Q: The target is a TrmB family transcriptional regulator from Halobacteria, possibly just one domain of it. Its sequence is: MNRDALRRALENADLTAYQAKAYLTLIDNGRLSAVDVAEKATIPTSQIYKTLRSLEGMGFIEIIEQDTLHAEPRDLTAVQSQLRKRGALLSDAADELEERWTRPTANEHRVSVVKHAETVIERVRDRLSEVAVSAELSVTMEQLITLGPDLMAAAERGVVVHVSVYDDDDVTQRCRDADLLDSPIEIRVASIPGPFLAILDRRSTYFTPNDRADETYGVLIEDEILSFINHWYFRTCLWDVSPTVDAVPSGRMTYLSLEEFLRDIGPLYHQGATISVTIVGCTGKSDRTNTVHGEISGLFYPGVLEGIESPSLGQLSTFSTVFIDTDETRYSVGSWGAVFEDIEALTIRIDDIVFPSQPSTDGTERSEIAGTRADDS

The starting minibinder is: MSPELKKRVKEVKKKYPQFAPGLEEALEQLELWKGREPTDEEVEAIAEQRMKDYANRIGKFAEKNK

This is the structural model for those sequences.
């Protein structure tokens, strides 16, 4: 920093031009008479005594009065403190402006654009502490490491967390090194590169392009319909085609897609299996979530009446309904955006599958396929 | 799907007859996105994913009922 820049910094820290010049002259030369300070700093003699008294009052210099008035700089504690206080004030102001800019007073915008990918990641980190039901993410390995603790905490609260990670390097080994294997979150290695994407509680979607030299933006979405579009992209293009990271936790894995659930259990149901489930879903006009326990008693999807037992995701995307019997009643369960069903499924967990047994005679078990269970709701 | 790819898929299904439906669909989706057929490594990775997913969600119940 040159001397002029230092002088201007002192002026920005509440010194006058004369005070800054006089102080720097004393720093450069040590003890001087008032007349010598005025001469070296080019300060009028009518101003020098006032200027030196002001610097003394700030604790920057010491005045020595013998035959003539002399001044010398004190240690740098006082001037450094004043400069650092001003810097902190400016830093705090910058932070306050950023906070006010990102805090809408009326949320009329369902979609916001931000300039920096870091803003998107920071927003997701904040929102993961509040997520209640589901989190679906497409990430790089670096982003997964950054978000890992927040994702683990969400999963410990019972949030269903699905992560697709893409990296050029060995993802399985990097997950091992980061202690993400055997975690409560479900991680798959993406077969194709995707953007950063986070879909939280079926309503909040956070997006930024990955690893492009000319890409510097993010998108924040607070809209269920736009989040559904991104959810369908995540499920079909990233998740369904992605291999599982080694050592994924078993036995408690939960579906976030009724279509994926139905594809997996449809053949088993038609072969006579009894399938018990726990469904977290929304009922009717209420946005409240409910947990329902029951057994599958019917399936309805394109081709079921024509005897199709192994539907594809493409077929199921047209419509998919699962009927469950509880102790009290039969519910129809639909996918995201269900209009006609009793329950819109948010999460589906298989609690048990009882396969048809073999016929038995006095201690010999029988295997019996119960035949197809027609869906007639 | 080429005859060679179909043969590999049949071999995987024979090894795991309870293997969850959707292996062909996942491979077709991957082909669409990549603009080429899956490599042998990609087929193995997807098949392994389907096997692990089936084992974690469904296959444990079959073992329980033995």
């Amino acid at each position: 920093m040159n001397r002029d820049a230092l002088r201007r910094a002192l002026e920005n820290a509440d010194l006058t031009a004369y005070q800054a010049k006089a102080y720097l002259t004393l720093i450069d030369n040590g003890r001087l008479s008032a007349v010598d300070v005025a001469e070296k700093a080019t300060i009028p003699t009518s101003q020098i005594y006032k200027t030196l008294r002001s610097l003394e009052g700030m604790g920057f210099i010491e005045i020595i009065e013998q035959d003539t008035l002399h001044a010398e700089p004190r240690d740098l504690t006082a001037v450094q403190s004043q400069l650092r206080k001003r810097g902190a004030l400016l830093s705090d102001a910058a932070d306050e402006l950023e906070e006010r800019w990102t805090r809408p007073t009326a949320n009329e915008h369902r979609v916001s654009v931000v300039k920096h990918a870091e803003t998107v990641i920071e927003r997701v980190r904040d929102r993961l502490s509040e997520v209640a039901v589901s989190a679906e993410l497409s990430v790089t390995m670096e982003q997964l490491i950054t978000l890992g603790p927040d994702l683990m905490a969400a999963a410990e609260r019972g949030v269903v967390v699905h992560v697709s990670v893409y990296d050029d390097d060995d993802v399985t080994q990097r997950c091992r090194d980061a202690d993400l294997l055997d975690s409560p979150i479900e991680i798959r290695v993406a077969s194709i590169p995707g953007p950063f994407l986070a879909i939280l509680d079926r309503r909040s979607t956070y997006f930024t392009p990955n690893d492009r030299a000319d890409e510097t933006y993010g998108v924040l979405i607070e809209d269920e319909i736009l989040s559904f579009i991104n959810h369908w992209y995540f499920r079909t293009c990233l998740w369904d085609v992605s291999p599982t990271v080694d050592a994924v936790p078993s036995g408690r894995m939960t579906y976030l897609s009724l279509e994926e659930f139905l594809r997996d259990i449809g053949p088993l149901y038609h072969q006579g299996a009894t399938i018990s489930v726990t469904i977290v879903g929304c009922t009717g006009k209420s946005d409240r979530t409910n947990t329902v326990h029951g057994e599958i008693s019917g399936l309805f999807y394109p081709g079921v009446l024509e005897g199709i037992e192994s539907p594809s995701l493409g077929q199921l995307s047209t419509f998919s309904t699962v009927f469950i019997d509880t102790d009290e009643t039969r519910y129809s369960v639909g996918s995201w955006g269900a209009v006609f069903e009793d329950i819109e499924a948010l999460t589906i967990r298989i609690d048990d599958i009882v396969f048809p047994s073999q016929p038995s005679t006095d201690g010999t078990e029988r295997s019996e396929i119960a035949g197809t269970r027609a869906d007639d709701s | 799907m080429s005859p060679e790819l179909k043969k590999r898929v049949k071999e995987v299904k024979k090894k795991y007859p309870q293997f969850a439906p959707g292996l062909e669909e996942a491979l077709e989706q991957l082909e669409l996105w990549k603009g080429r057929e899956p490599t042998d490594e990609e087929v193995e990775a997807i098949a392994e994913q389907r096997m692990k997913d089936y084992a974690n969600r469904i296959g444990k119940f079959a073992e329980k009922n033995k």

A: Every structure and outcome here is a computed prediction, with no laboratory measurement behind it.

Q: The first trial makes E25K/F61K, in the binder's second and third helices. With no reliable starting pose, neither old residue has contacts to assign. What happens?

A: The pair ranks lower. Its placement is also uncertain, so contacts offer no explanation.

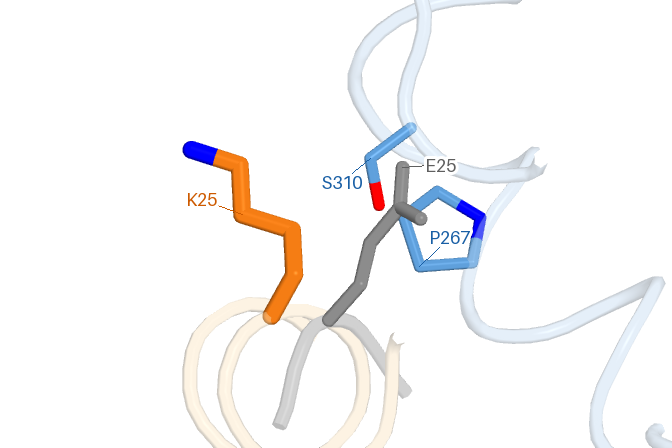
E25K near target P267 and S310, with the old binder laid onto the new pose; old side chains are gray, new ones orange and target residues blue. Here and below, any dashes link polar atoms that lie close in one sampled model; the text goes by what most predictions agree on, which may be fewer bonds.

Q: What about N56Y/F61V, both in the third helix and likewise without assignable contacts?

A: This is computed to be unfavorable. Again no dependable pose emerges, and the start remains the running best.

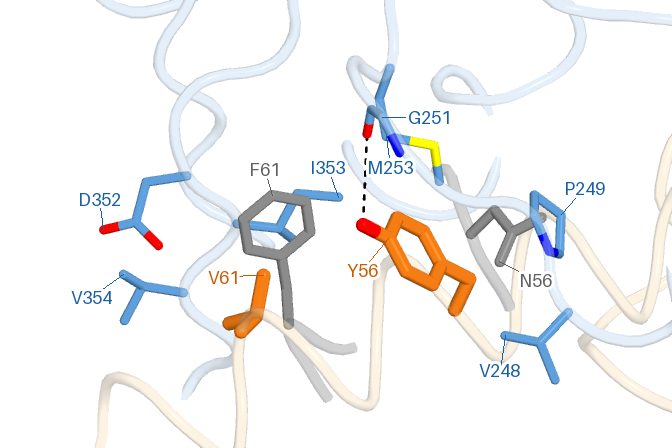
N56Y/F61V with target P249, M253, D352 and I353.

Q: And F19E/E25D, changing a loop residue and shortening the second-helix acid, still from the unplaced start?

A: It ranks far higher and becomes the running best. D25 forms a salt bridge with target R263, rests against S312 and L313, and hydrogen-bonds to the L313 backbone. E19 only grazes target S310. The short carboxylate looks like an anchor, though neither mutation is tested alone.

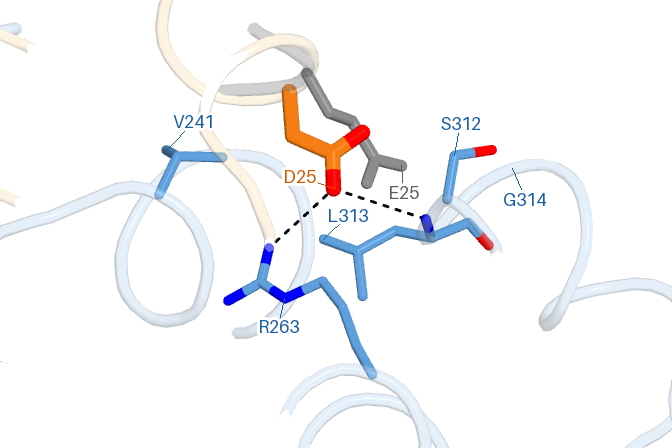
E25D with target R263, S312 and L313.

Q: Next is G22S/Q29M/Q49A. Binder G22 brushes target R263, Q29 lies against V241, and Q49 against P243.

A: The set is computed to be strongly unfavorable, and no reliable pose survives. Alanine may give up useful packing at position 49, but the three effects cannot be separated.

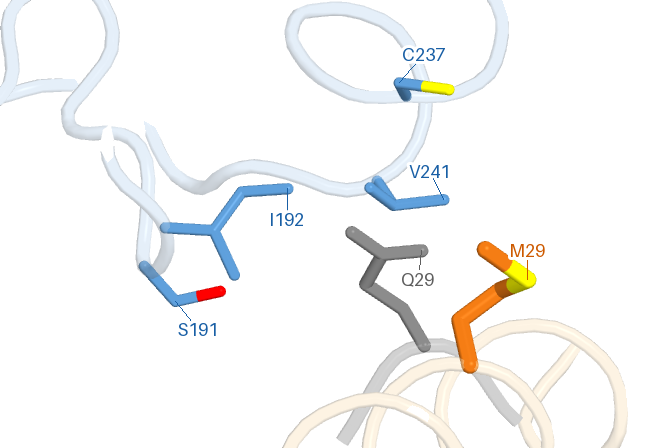
Q29M near target I192, C237 and V241, with the variant laid onto the earlier pose.

Q: How does E19L/G22D fare? The old residues only skim target S310 and R263, respectively.

A: Far lower, with the binder's placement uncertain. An aspartate at 22 might be repelled by nearby target D240, but that is conjecture.

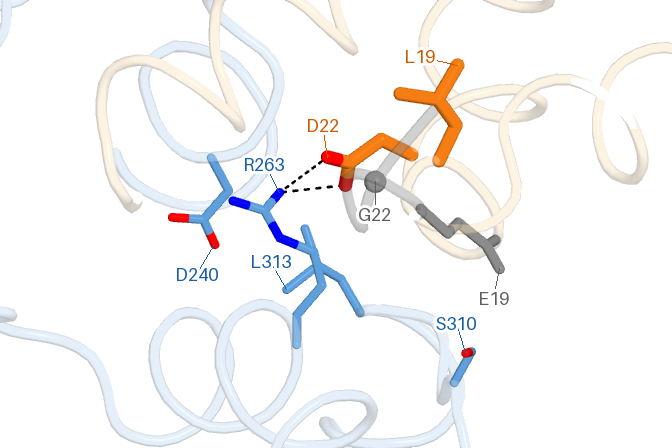
E19L/G22D with target D240, R263, S310 and L313.

Q: G22R/F61L changes that glycine again, along with the third-helix ring covering target M253 and I350 through I353.

A: It ranks lower. R22 gains salt bridges to target D240 and D264 but sits near the like-charged R263, and binder D25 loses its backbone hydrogen bond. L61 reaches only target I350 and I353. The new charge pairs apparently cannot offset those costs.

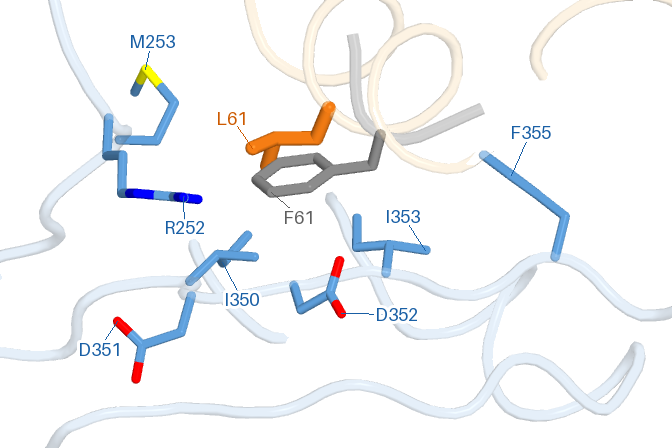
F61L with target M253, I350, D352 and I353.

Q: E19Y/P21F puts two aromatics in the binder's loop, where E19 grazes target S310 and P21 meets R263 and D264. The result?

A: The change is computed to be unfavorable. Y19 finds no lasting partner, while F21 spreads across target residues including L262, P267 and Y301. The binder shifts, losing D25's salt bridge and W33's contacts with target I192 and P193. A bulky loop may pull the second helix out of position.

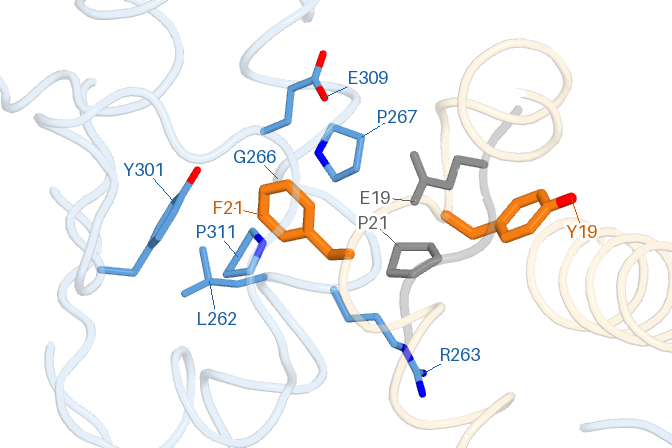
E19Y/P21F with target L262, R263, P267 and Y301.

Q: What about E19H/R57K/F61L? Besides the contacts at 19 and 61, this involves third-helix R57, which touches target M253, hydrogen-bonds to Y255 and pairs with D264, close to R188.

A: The ranking drops sharply, and the pose becomes unreliable. Lysine keeps the charge but lacks arginine's broad hydrogen-bonding group, which may matter alongside the missing ring at 61.

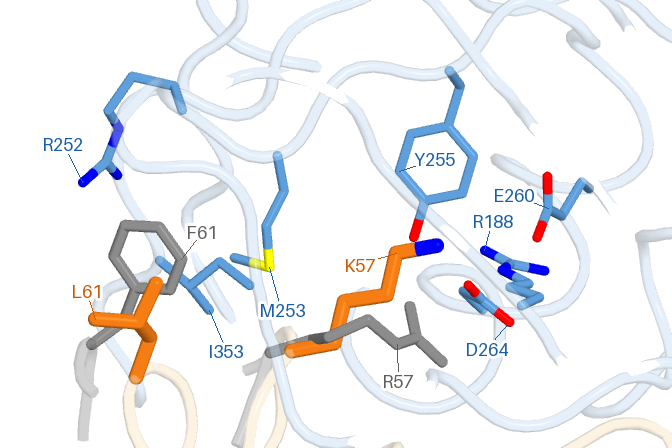
R57K/F61L with target M253, Y255, D264 and I353.

Q: In P21S/K60E, the loop proline rests on target R263 and D264, and the third-helix lysine on P249. How does it do?

A: It is computed to be strongly unfavorable, with no trustworthy placement. Serine could loosen the loop, and glutamate adds negative charge facing an acidic target; either might contribute.

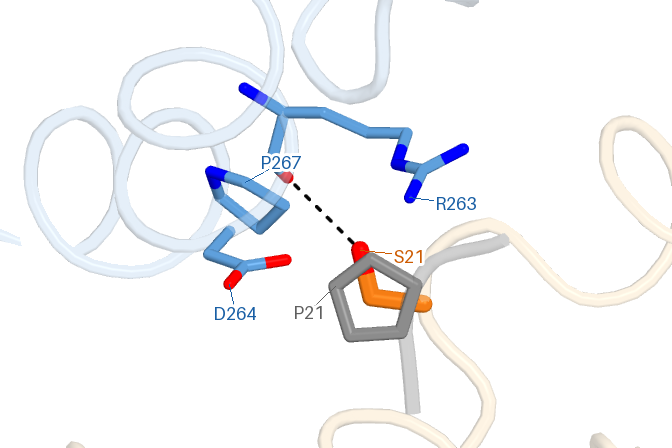
P21S with target R263, D264 and P267.

Q: Q29N/K60I replaces the same lysine and shortens the glutamine lying against target V241.

A: This ranks higher and is carried forward. N29 lightly touches target T236, D240, V241 and L313, while I60 has no persistent contact. The pose shifts, bringing binder L30 onto target V241 and W33 onto C237. That hydrophobic seating may explain the gain, although D25 now lies near the like-charged D240.

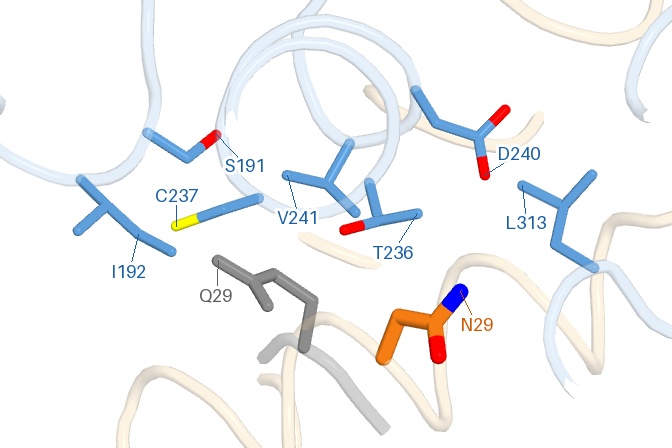
Q29N with target T236, D240, V241 and L313.

Q: Then L30Q/R57W? Binder L30 contacts target I192 and V241. R57 now pairs with E186, near R188, and leans on M253 and Y255.

A: It ranks much lower. Q30 keeps target V241 and hydrogen-bonds to the C237 backbone, but leaves I192. W57 reaches target M253, I265, L268, I350 and I353, without a salt bridge. Wider hydrophobic coverage at 57 seemingly cannot repay the lost charge pair and leucine packing.

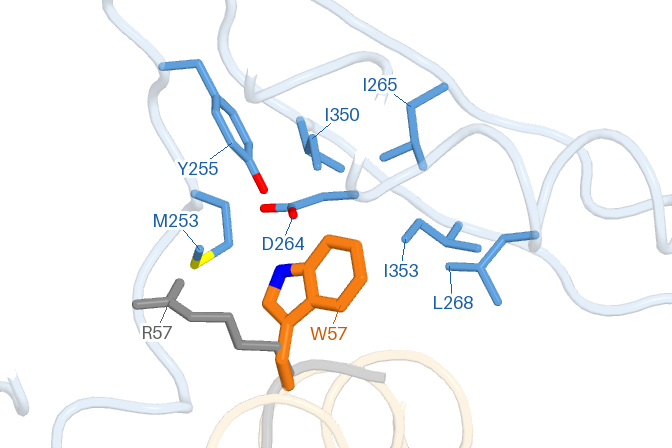
R57W with target M253, I265, L268 and I350, with the old binder laid onto the new pose.

Q: Consider D25E/R50N/K52M. Binder D25 holds target R263 and the L313 backbone. In the third helix, R50 pairs with target D264 near R263, and K52 grazes A247.

A: The trio is computed to be highly unfavorable. E25 keeps both polar links, while N50 and M52 have no stable contacts. Binder P21 also leaves target D264 and P267. The longer acid or the emptied site at 50 could be responsible; the contacts do not settle it.

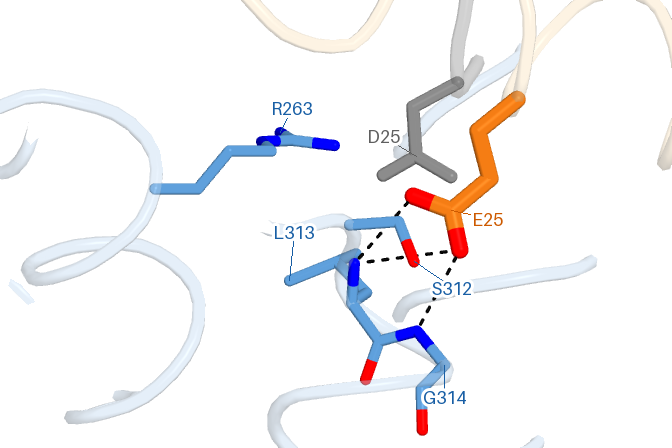
D25E with target R263, S312, L313 and G314.

Q: What of W33Y/I58T/N65T? Binder W33 lies against target I192, Y233 and C237, and I58 against I353. N65 touches F355 and hydrogen-bonds to the I353 backbone.

A: The design ranks lower and its pose moves. Y33 keeps only target C237, T58 still meets I353, and T65 disengages. Binder F61 also loses target I350 and D351. Smaller side chains probably weaken the hold of both helices.

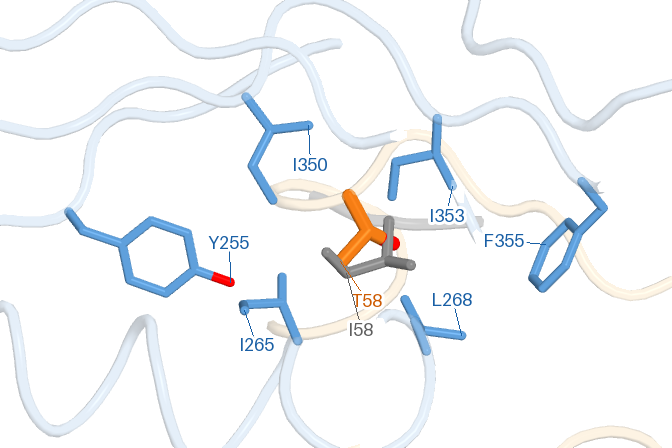
I58T with target I350, I353 and F355.

Q: R50H/N56M/A62I is all in the third helix. R50 sits between attraction to target D264 and repulsion from R263, N56 touches P249 and M253, and A62 touches F355.

A: It is computed to be favorable and becomes the running best. H50 hydrogen-bonds to the target's D240 backbone, M56 rests on S250, and I62 stays against F355. Histidine may ease the repulsion while keeping a contact, and isoleucine offers more nonpolar surface, but the credit belongs to the set.

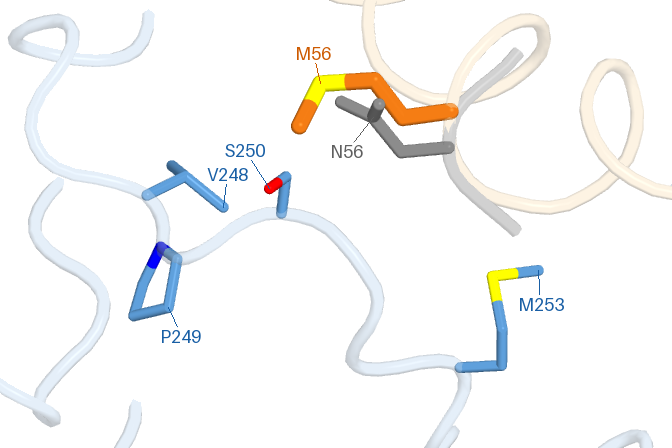
N56M with target V248, P249, S250 and M253.

Q: And A26L/R57Y? Second-helix A26 sits against target D240, and R57 still pairs with E186.

A: The ranking falls steeply, leaving no credible pose. Leucine may crowd target D240, and tyrosine cannot form the salt bridge.

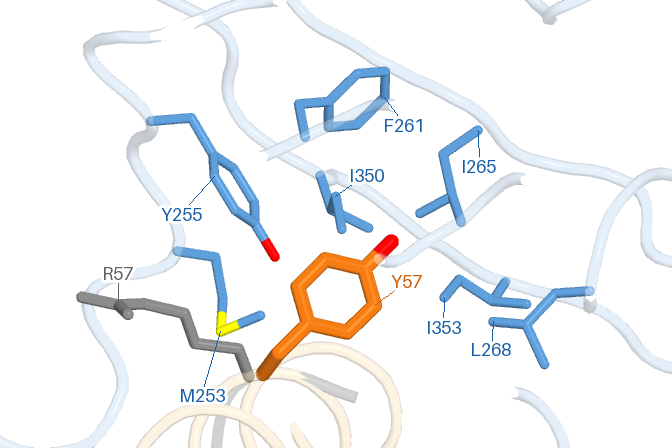
R57Y near target M253, Y255 and I265, with the variant laid onto the earlier pose.

Q: Which design is best overall?

A: The one carrying F19E/E25D/Q29N/R50H/N56M/K60I/A62I. It ranks far above the start and has a confidently predicted interface: MSPELKKRVKEVKKKYPQEAPGLEDALENLELWKGREPTDEEVEAIAEQHMKDYAMRIGIFIEKNK

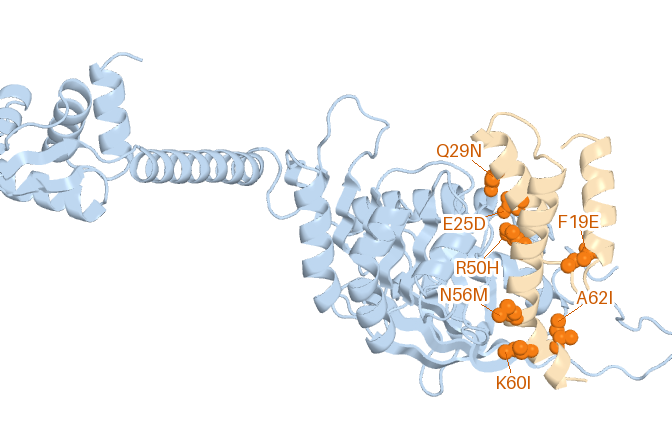
The final complex, with the target pale blue, the binder pale orange and side chains that differ from the start as orange spheres.

Q: What does this target want from a binder?

A: The predictions favor two helices combining hydrophobic packing with well-placed charges. On the binder's second helix, that means a short acid at 25 for target R263 and the L313 backbone, a small residue at 26, and leucine at 30 and tryptophan at 33 for the I192, C237 and V241 patch.

On the third, they favor histidine at 50 for the target's D240 backbone, and D53, R57 and K64 opposite target R188, E186 and D352. Binder I58, F61 and I62 cover the target's I350 to F355 stretch, with N65 hydrogen-bonding to its backbone.

They disfavor replacing binder P21, G22 or R57, or shrinking W33 or F61, although each of those changes comes with other mutations. Extra contacts tend not to help when existing anchors are lost.